# Side-chain replacements in a minibinder against an acyl-CoA thioesterase

The target was an acyl-CoA thioesterase from an unclassified Leptolyngbya. Its site comprised a strand, a neighbouring helix and nearby loops.

Target sequence: MKRIYHHEFVVPPEVVDGNGHVNNVAYVQWMQDVAIAHATHVGCTAATQTLGATWVARSHQITYLRPAFGGDRLRLSTWVTTLRKARSTRQYKFLRLCDDTVLSTGATDWVFVDAITHRPRSIPAAVSGCFELVSVAPDP

Starting minibinder, 66 residues: MAEERFTFIATSDDKEQLKATGKYIIKLKEKTYLVTNAKAEIFPREGDGLYKLVLVIDYKFFRRAQ

All structures were predicted, and every verdict on binding was computed from them rather than measured. Each candidate was built from and compared with the incumbent, the best design so far. Residues belong to the binder unless labelled as the target's.

## Phe6Pro and Ser12Arg

This pair underperformed the starting design in silico by a wide margin. In the binder's first strand, Phe6 had rested against target Ala57 through His60, and Ser12 against target Tyr64. The candidate could not be placed reliably. Proline lacks a backbone NH and may have distorted the strand, although arginine's bulk could also have interfered.

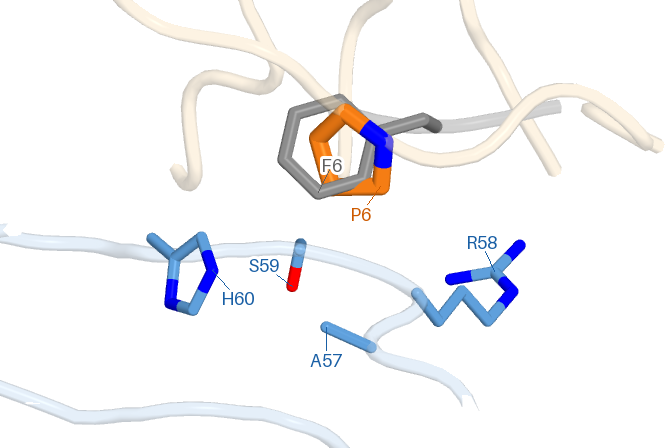
Phe6Pro beside target Ala57 through His60, with the old side chain gray, the new one orange and target residues blue. Each close-up shows one of several predicted models, with close polar atoms joined by dashes; only those that persist from model to model count as bonds in the text.

## Phe6Leu, Ile9Tyr, Lys29Glu and Phe61Leu

Together, these replacements severely underperformed in silico, leaving the binding mode uncertain. The leucines removed aromatic rings that had met the target strand and target His118. Tyrosine enlarged the side chain beside target Gln61, and glutamate reversed a charge near target Ala57. Any of them could have contributed.

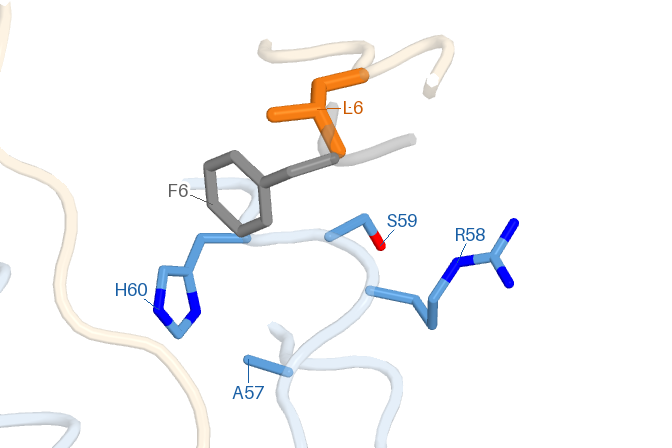
Phe6Leu, superimposed on the incumbent's pose, beside target Ala57 through His60.

## Phe8Val and Phe61Leu

The candidate underperformed in silico. Phe8 had bridged the target's helix and strand, touching Val28, His60 and Ile62, whereas valine reached only target His60. Ile9 also lost target Gln61, though Tyr24 gained target Val28. Since Leu61 kept the loop's contact with target His118, the shorter reach at position 8 seemed the likelier cause.

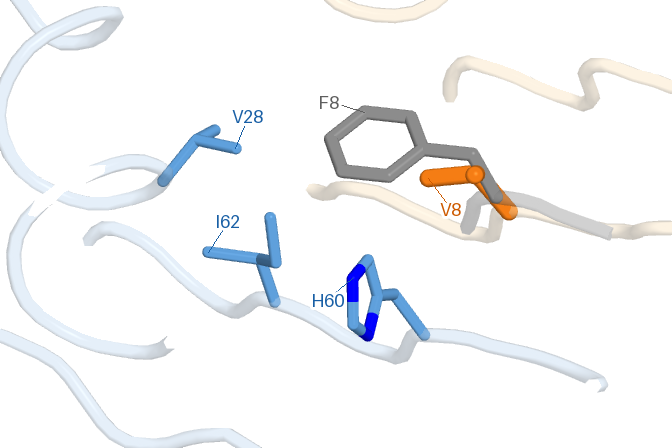
Phe8Val with target Val28, His60 and Ile62.

## Phe8Val and Tyr24Ile

Paired with Tyr24Ile, Phe8Val underperformed heavily in silico. Both the bridging ring and the helix ring that had lain against target Val25 were gone, and no dependable complex emerged. Beta-branched isoleucine may also have fitted poorly there.

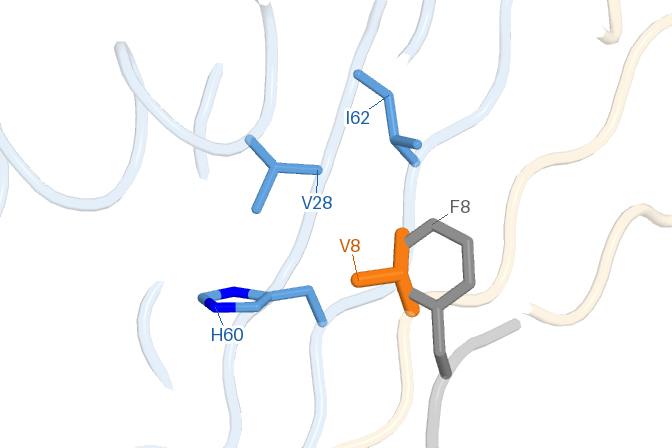
Phe8Val beside target Val28, His60 and Ile62.

## Phe8Leu and Tyr59Trp

These replacements also greatly underperformed in silico, with no trustworthy placement. Leucine preserved hydrophobicity at position 8 but lacked the flat ring, while tryptophan enlarged a third-strand residue that had only grazed target Val56. Either change of shape could have mattered.

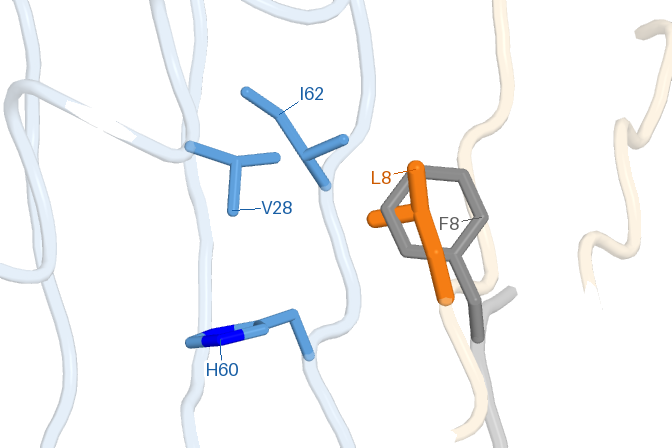
Phe8Leu with target Val28, His60 and Ile62.

## Ile9Gln and Thr11Met

This candidate roughly matched the incumbent in silico. Gln9 retained backbone hydrogen bonds to target His60 and Ile62, as did Met11 to target Ile62 and Tyr64. Contact with target Gln61 passed from position 9 to methionine, which also touched target Thr63. Strand pairing uses main-chain atoms, which probably explained the tolerance.

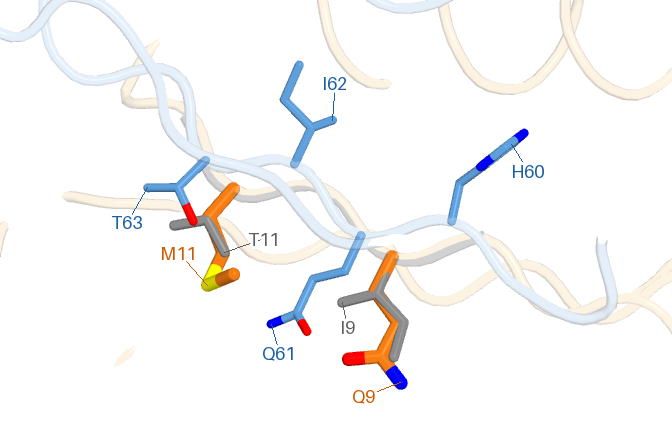
Thr11Met and Ile9Gln along target His60 through Thr63.

## Phe6Asn, Thr7Trp, Tyr59Phe and Arg63Trp

In silico, this set underperformed drastically, and its position on the target was unresolved. Polar asparagine replaced the ring lying along the target strand, while tryptophan added bulk where Thr7 had paired with target Arg58 and His60. These seemed likelier causes than the peripheral changes at 59 and 63.

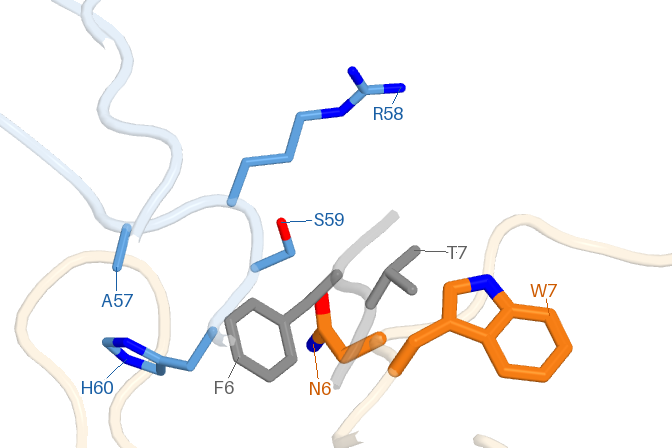
Phe6Asn and Thr7Trp along target Ala57 through His60.

## Arg5His, Ala10Thr, Phe61Tyr and Arg63Pro

The combination underperformed badly in silico. Thr11 lost its backbone pairing with target Ile62 and Tyr64 and its contact with target Thr63, perhaps because the larger Thr10 shifted the strand. His5 and Pro63 stayed marginal. New interactions, including Tyr61 against target Thr117 and a hydrogen bond from Gln17 to target Asp17, did not compensate.

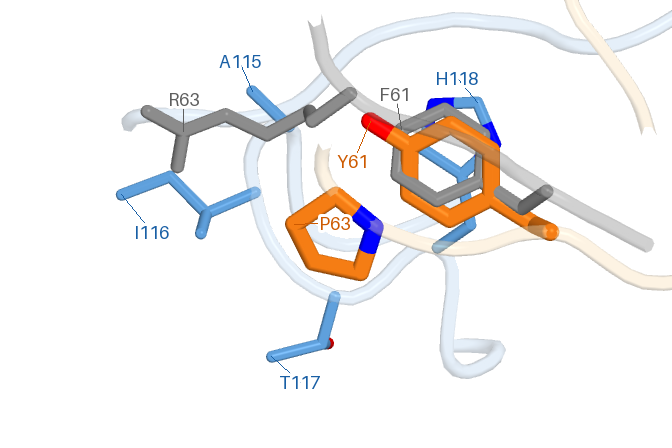
Phe61Tyr and Arg63Pro near target Ala115 through His118.

## Glu4Pro, Phe8Asn, Tyr24Phe and Arg63Glu

This candidate underperformed sharply in silico and yielded no credible arrangement. Asparagine put a small polar group where Phe8 had met hydrophobic target Val28 and Ile62, a plausible mismatch. Proline in the same strand, the lost Tyr24 hydroxyl and the loop's charge reversal prevented firm attribution.

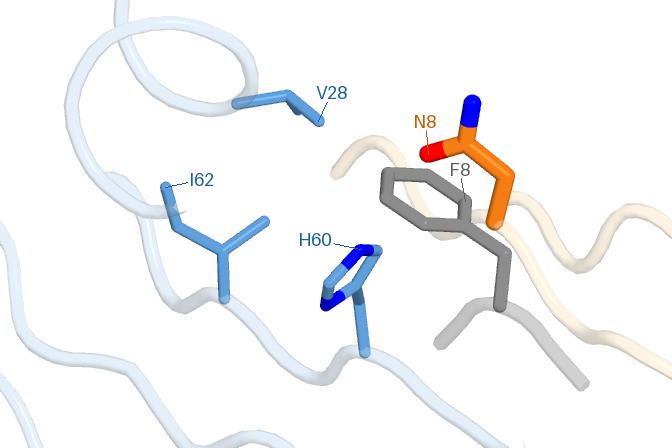
Phe8Asn, overlaid on the incumbent's pose, with target Val28, His60 and Ile62.

## Phe61Pro and Arg63Asp

These loop replacements left performance about level in silico. Pro61 still met target His118, and Phe62 gained contact with target Thr117 and His118. Asp63 made no persistent contact, and Gln17 lost its hydrogen bond to target Asn24. The loop apparently could adapt without an aromatic residue at 61.

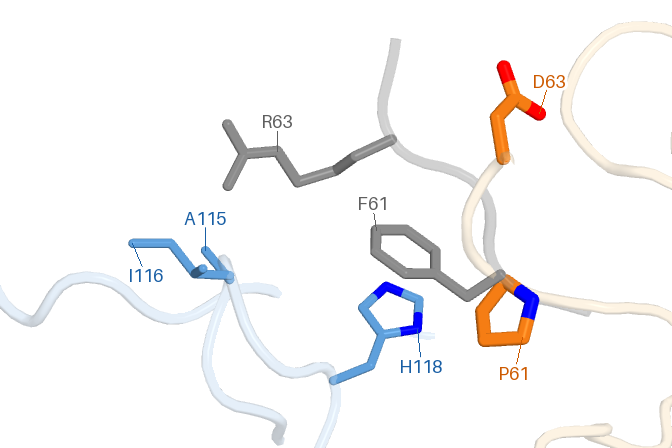
Phe61Pro and Arg63Asp near target Ala115, Ile116 and His118.

## Arg5Val, Ser12Leu, Tyr24Phe and Tyr33Phe

The set underperformed by a large margin in silico. Leucine may have crowded the spot where little Ser12 had met target Tyr64, while the other replacements removed a charge and hydroxyl groups. Without a reliable complex, contacts could not settle the cause.

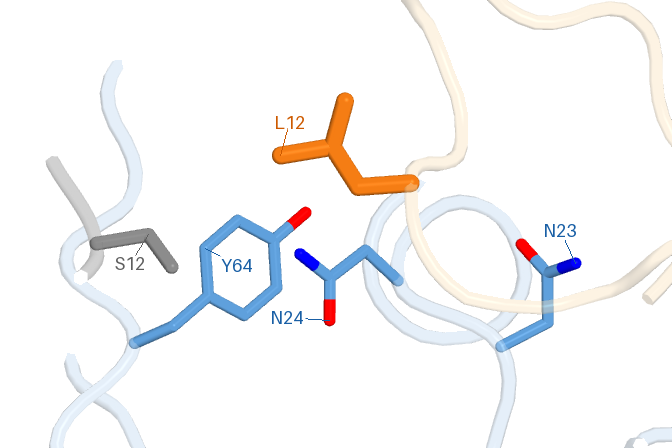
Ser12Leu, placed on the incumbent's pose, near target Asn23, Asn24 and Tyr64.

## Phe8Pro, Ile9Val, Phe61Tyr and Arg63His

Here the candidate strongly underperformed in silico, with no convincing placement. Proline removed the bridging ring and constrained the backbone in the middle of the paired strand. That was plausibly more disruptive than shortening Ile9 or altering the loop.

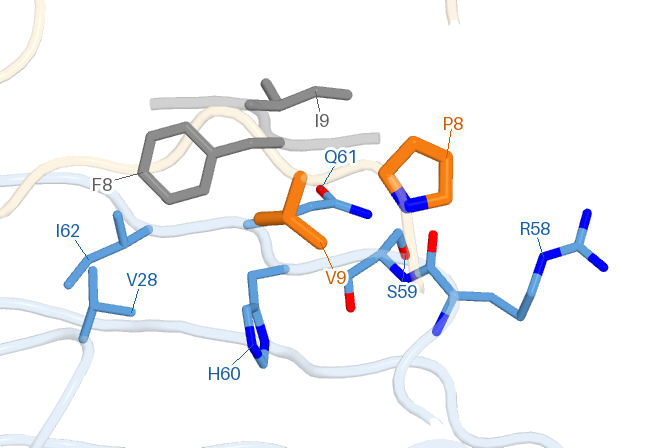
Ile9Val and Phe8Pro, overlaid on the incumbent's pose, with target Val28 and Arg58 through Ile62.

## Phe8Tyr, Thr11Ile, Phe61Tyr and Arg63Met

These replacements underperformed severely in silico, and the pose was uncertain. The tyrosines added hydroxyls to rings that had faced target Val28 and His118, while Ile11 removed one beside target Thr63 and Met63 removed a charge. Burying a hydroxyl can be costly, but no replacement was isolated.

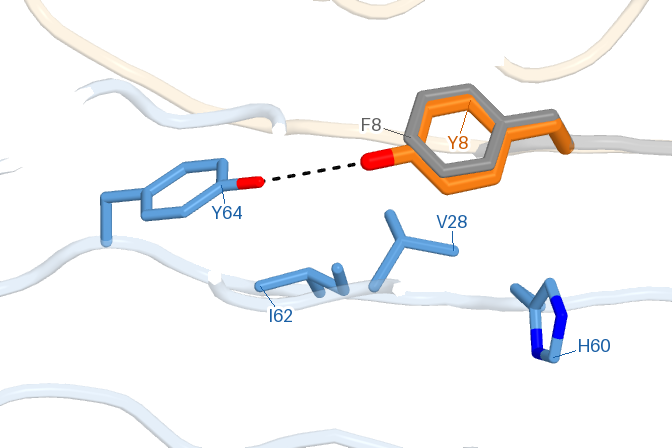
Phe8Tyr with target Val28, His60, Ile62 and Tyr64.

## Phe8Tyr and Phe61Met

This pair underperformed in silico. Tyr8 kept phenylalanine's contacts and added a hydrogen bond to target Tyr64, and Met61 still touched target His118. However, Gln17 lost its bond to target Asn24. The new bond may not have repaid the cost of stripping water from the hydroxyl.

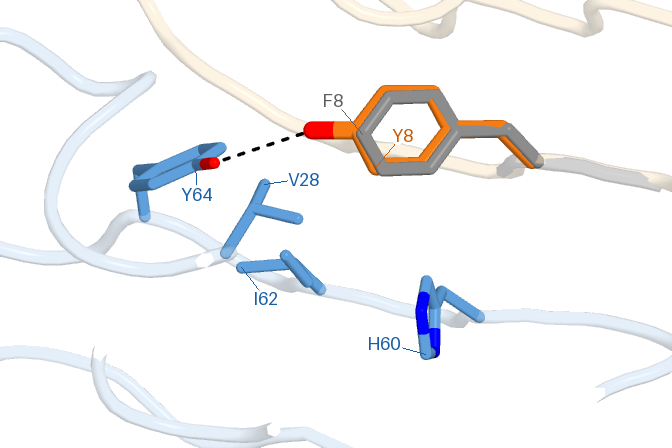
Phe8Tyr beside target Val28, His60, Ile62 and Tyr64.

## Glu4Asn, Thr7Ile, Thr11Ile and Tyr24Phe

The candidate performed on a par with the incumbent in silico. Both isoleucines preserved backbone pairing, consistent with the strand preference of beta-branched residues, and Phe24 stayed against target Val25. Position 4 lost its glancing contact with target His118, and Gln17 its hydrogen bond to target Asn24, without evident net cost.

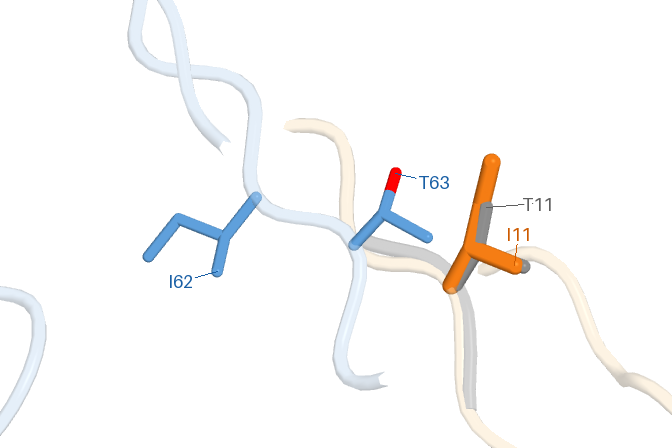
Thr11Ile beside target Ile62 and Thr63.

## Thr11Ile and Leu28Gln

This pair outperformed the incumbent in silico. Ile11 kept threonine's backbone bonds and contact with target Thr63, while helix position 28 made no lasting contact before or after. Elsewhere, Tyr24 gained packing and a hydrogen bond with target Gln29, Gln17 switched its bond to the backbone of target Asn24, and Ile25 left target Val28.

The binder's helix may have settled differently. Because Thr11Ile had appeared earlier without a gain, it could not take sole credit. Both replacements were carried forward.

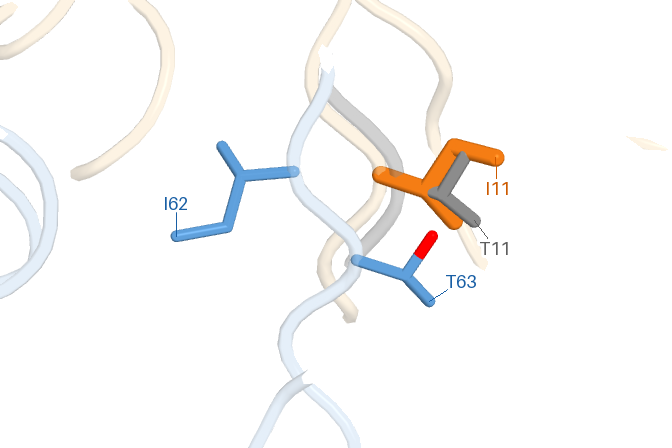
Thr11Ile with target Ile62 and Thr63.

## Ala10Glu and Tyr24His

Against the new incumbent, these replacements underperformed greatly in silico, giving no dependable pose. Glutamate introduced bulk and charge where alanine had brushed target Ile62 and Tyr64. Smaller, more polar histidine may also have failed to reproduce tyrosine's contacts with target Val25 and Gln29.

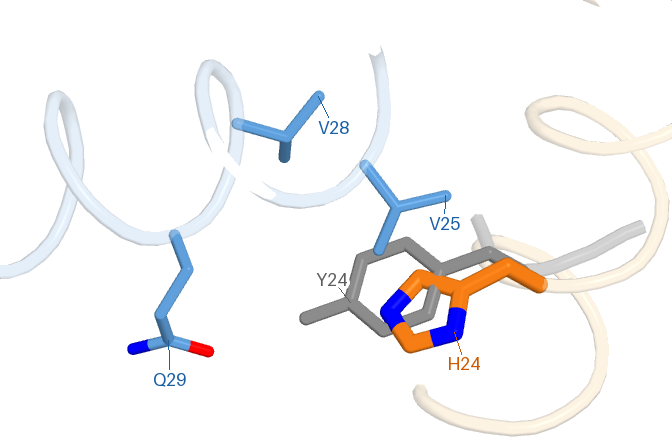
Tyr24His with target Val25, Val28 and Gln29.

## Ile9Val, Leu18Asn, Ala20Glu and Phe61Gln

This set heavily underperformed in silico and could not be positioned with confidence. Valine should have permitted strand pairing, so suspicion fell on the polar residues replacing nonpolar ones near target Asn24, Val25 and His118. Asn18 might also have destabilized the binder's helix.

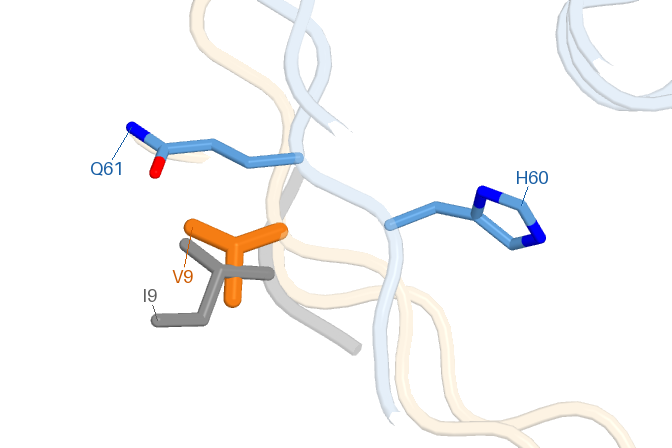
Ile9Val beside target His60 and Gln61.

## Ala20Leu, Thr21Val, Tyr33Phe and Phe62Lys

In silico, this combination outperformed the incumbent. Thr21 had only skimmed the target, whereas Val21 nestled against target Asn24 and Val25. Exchanging a hydroxyl for a methyl plausibly suited that partly hydrophobic patch, though its effect was not isolated.

Leu20 still only grazed target Val25, and Lys62 made no stable contact. Phe33 gave up target His118 for a light touch on target Val56, which Phe61 now also contacted. All four replacements were kept.

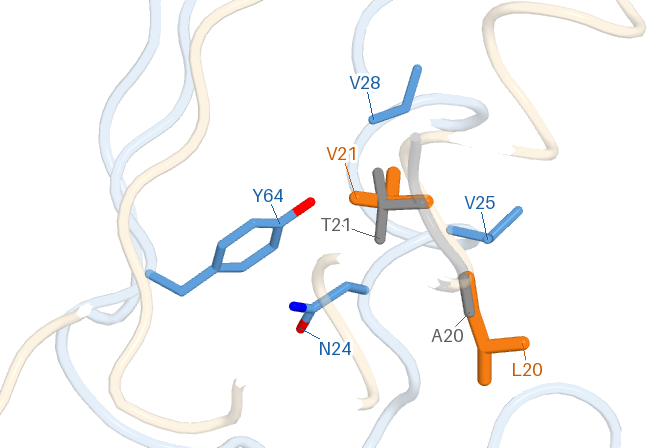
Thr21Val and Ala20Leu with target Asn24, Val25, Val28 and Tyr64.

## The resulting design

The best design overall combined Thr11Ile, Ala20Leu, Thr21Val, Leu28Gln, Tyr33Phe and Phe62Lys. It outperformed the start in silico, with a confidently predicted interface.

Final sequence: MAEERFTFIAISDDKEQLKLVGKYIIKQKEKTFLVTNAKAEIFPREGDGLYKLVLVIDYKFKRRAQ

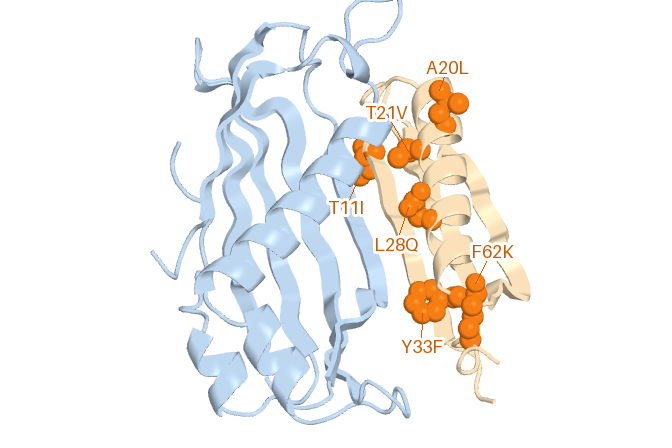
The final complex, with the target pale blue, the binder pale orange and side chains differing from the start as orange spheres.

## What this target wanted from a binder

The predictions favored a strand whose backbone at positions 7, 9 and 11 paired with target Arg58, His60, Ile62 and Tyr64. Those positions accepted some side-chain variety. By contrast, every candidate replacing Phe6, Phe8, Ala10 or Ser12 underperformed, always alongside other changes, suggesting phenylalanine at 6 and 8 and small residues at 10 and 12.

Against the target helix, the favored arrangement had Gln17 hydrogen-bonding to target Asn24, a compact hydrophobic residue at 21, and tyrosine at 24 across target Val25, Val28 and Gln29. Nonpolar Phe61 covered target Val56 and His118, although its loop showed some adaptability.

The predictions argued against proline in the pairing strand, smaller or more polar substitutes for its phenylalanines, and new peripheral contacts gained at the expense of backbone pairing.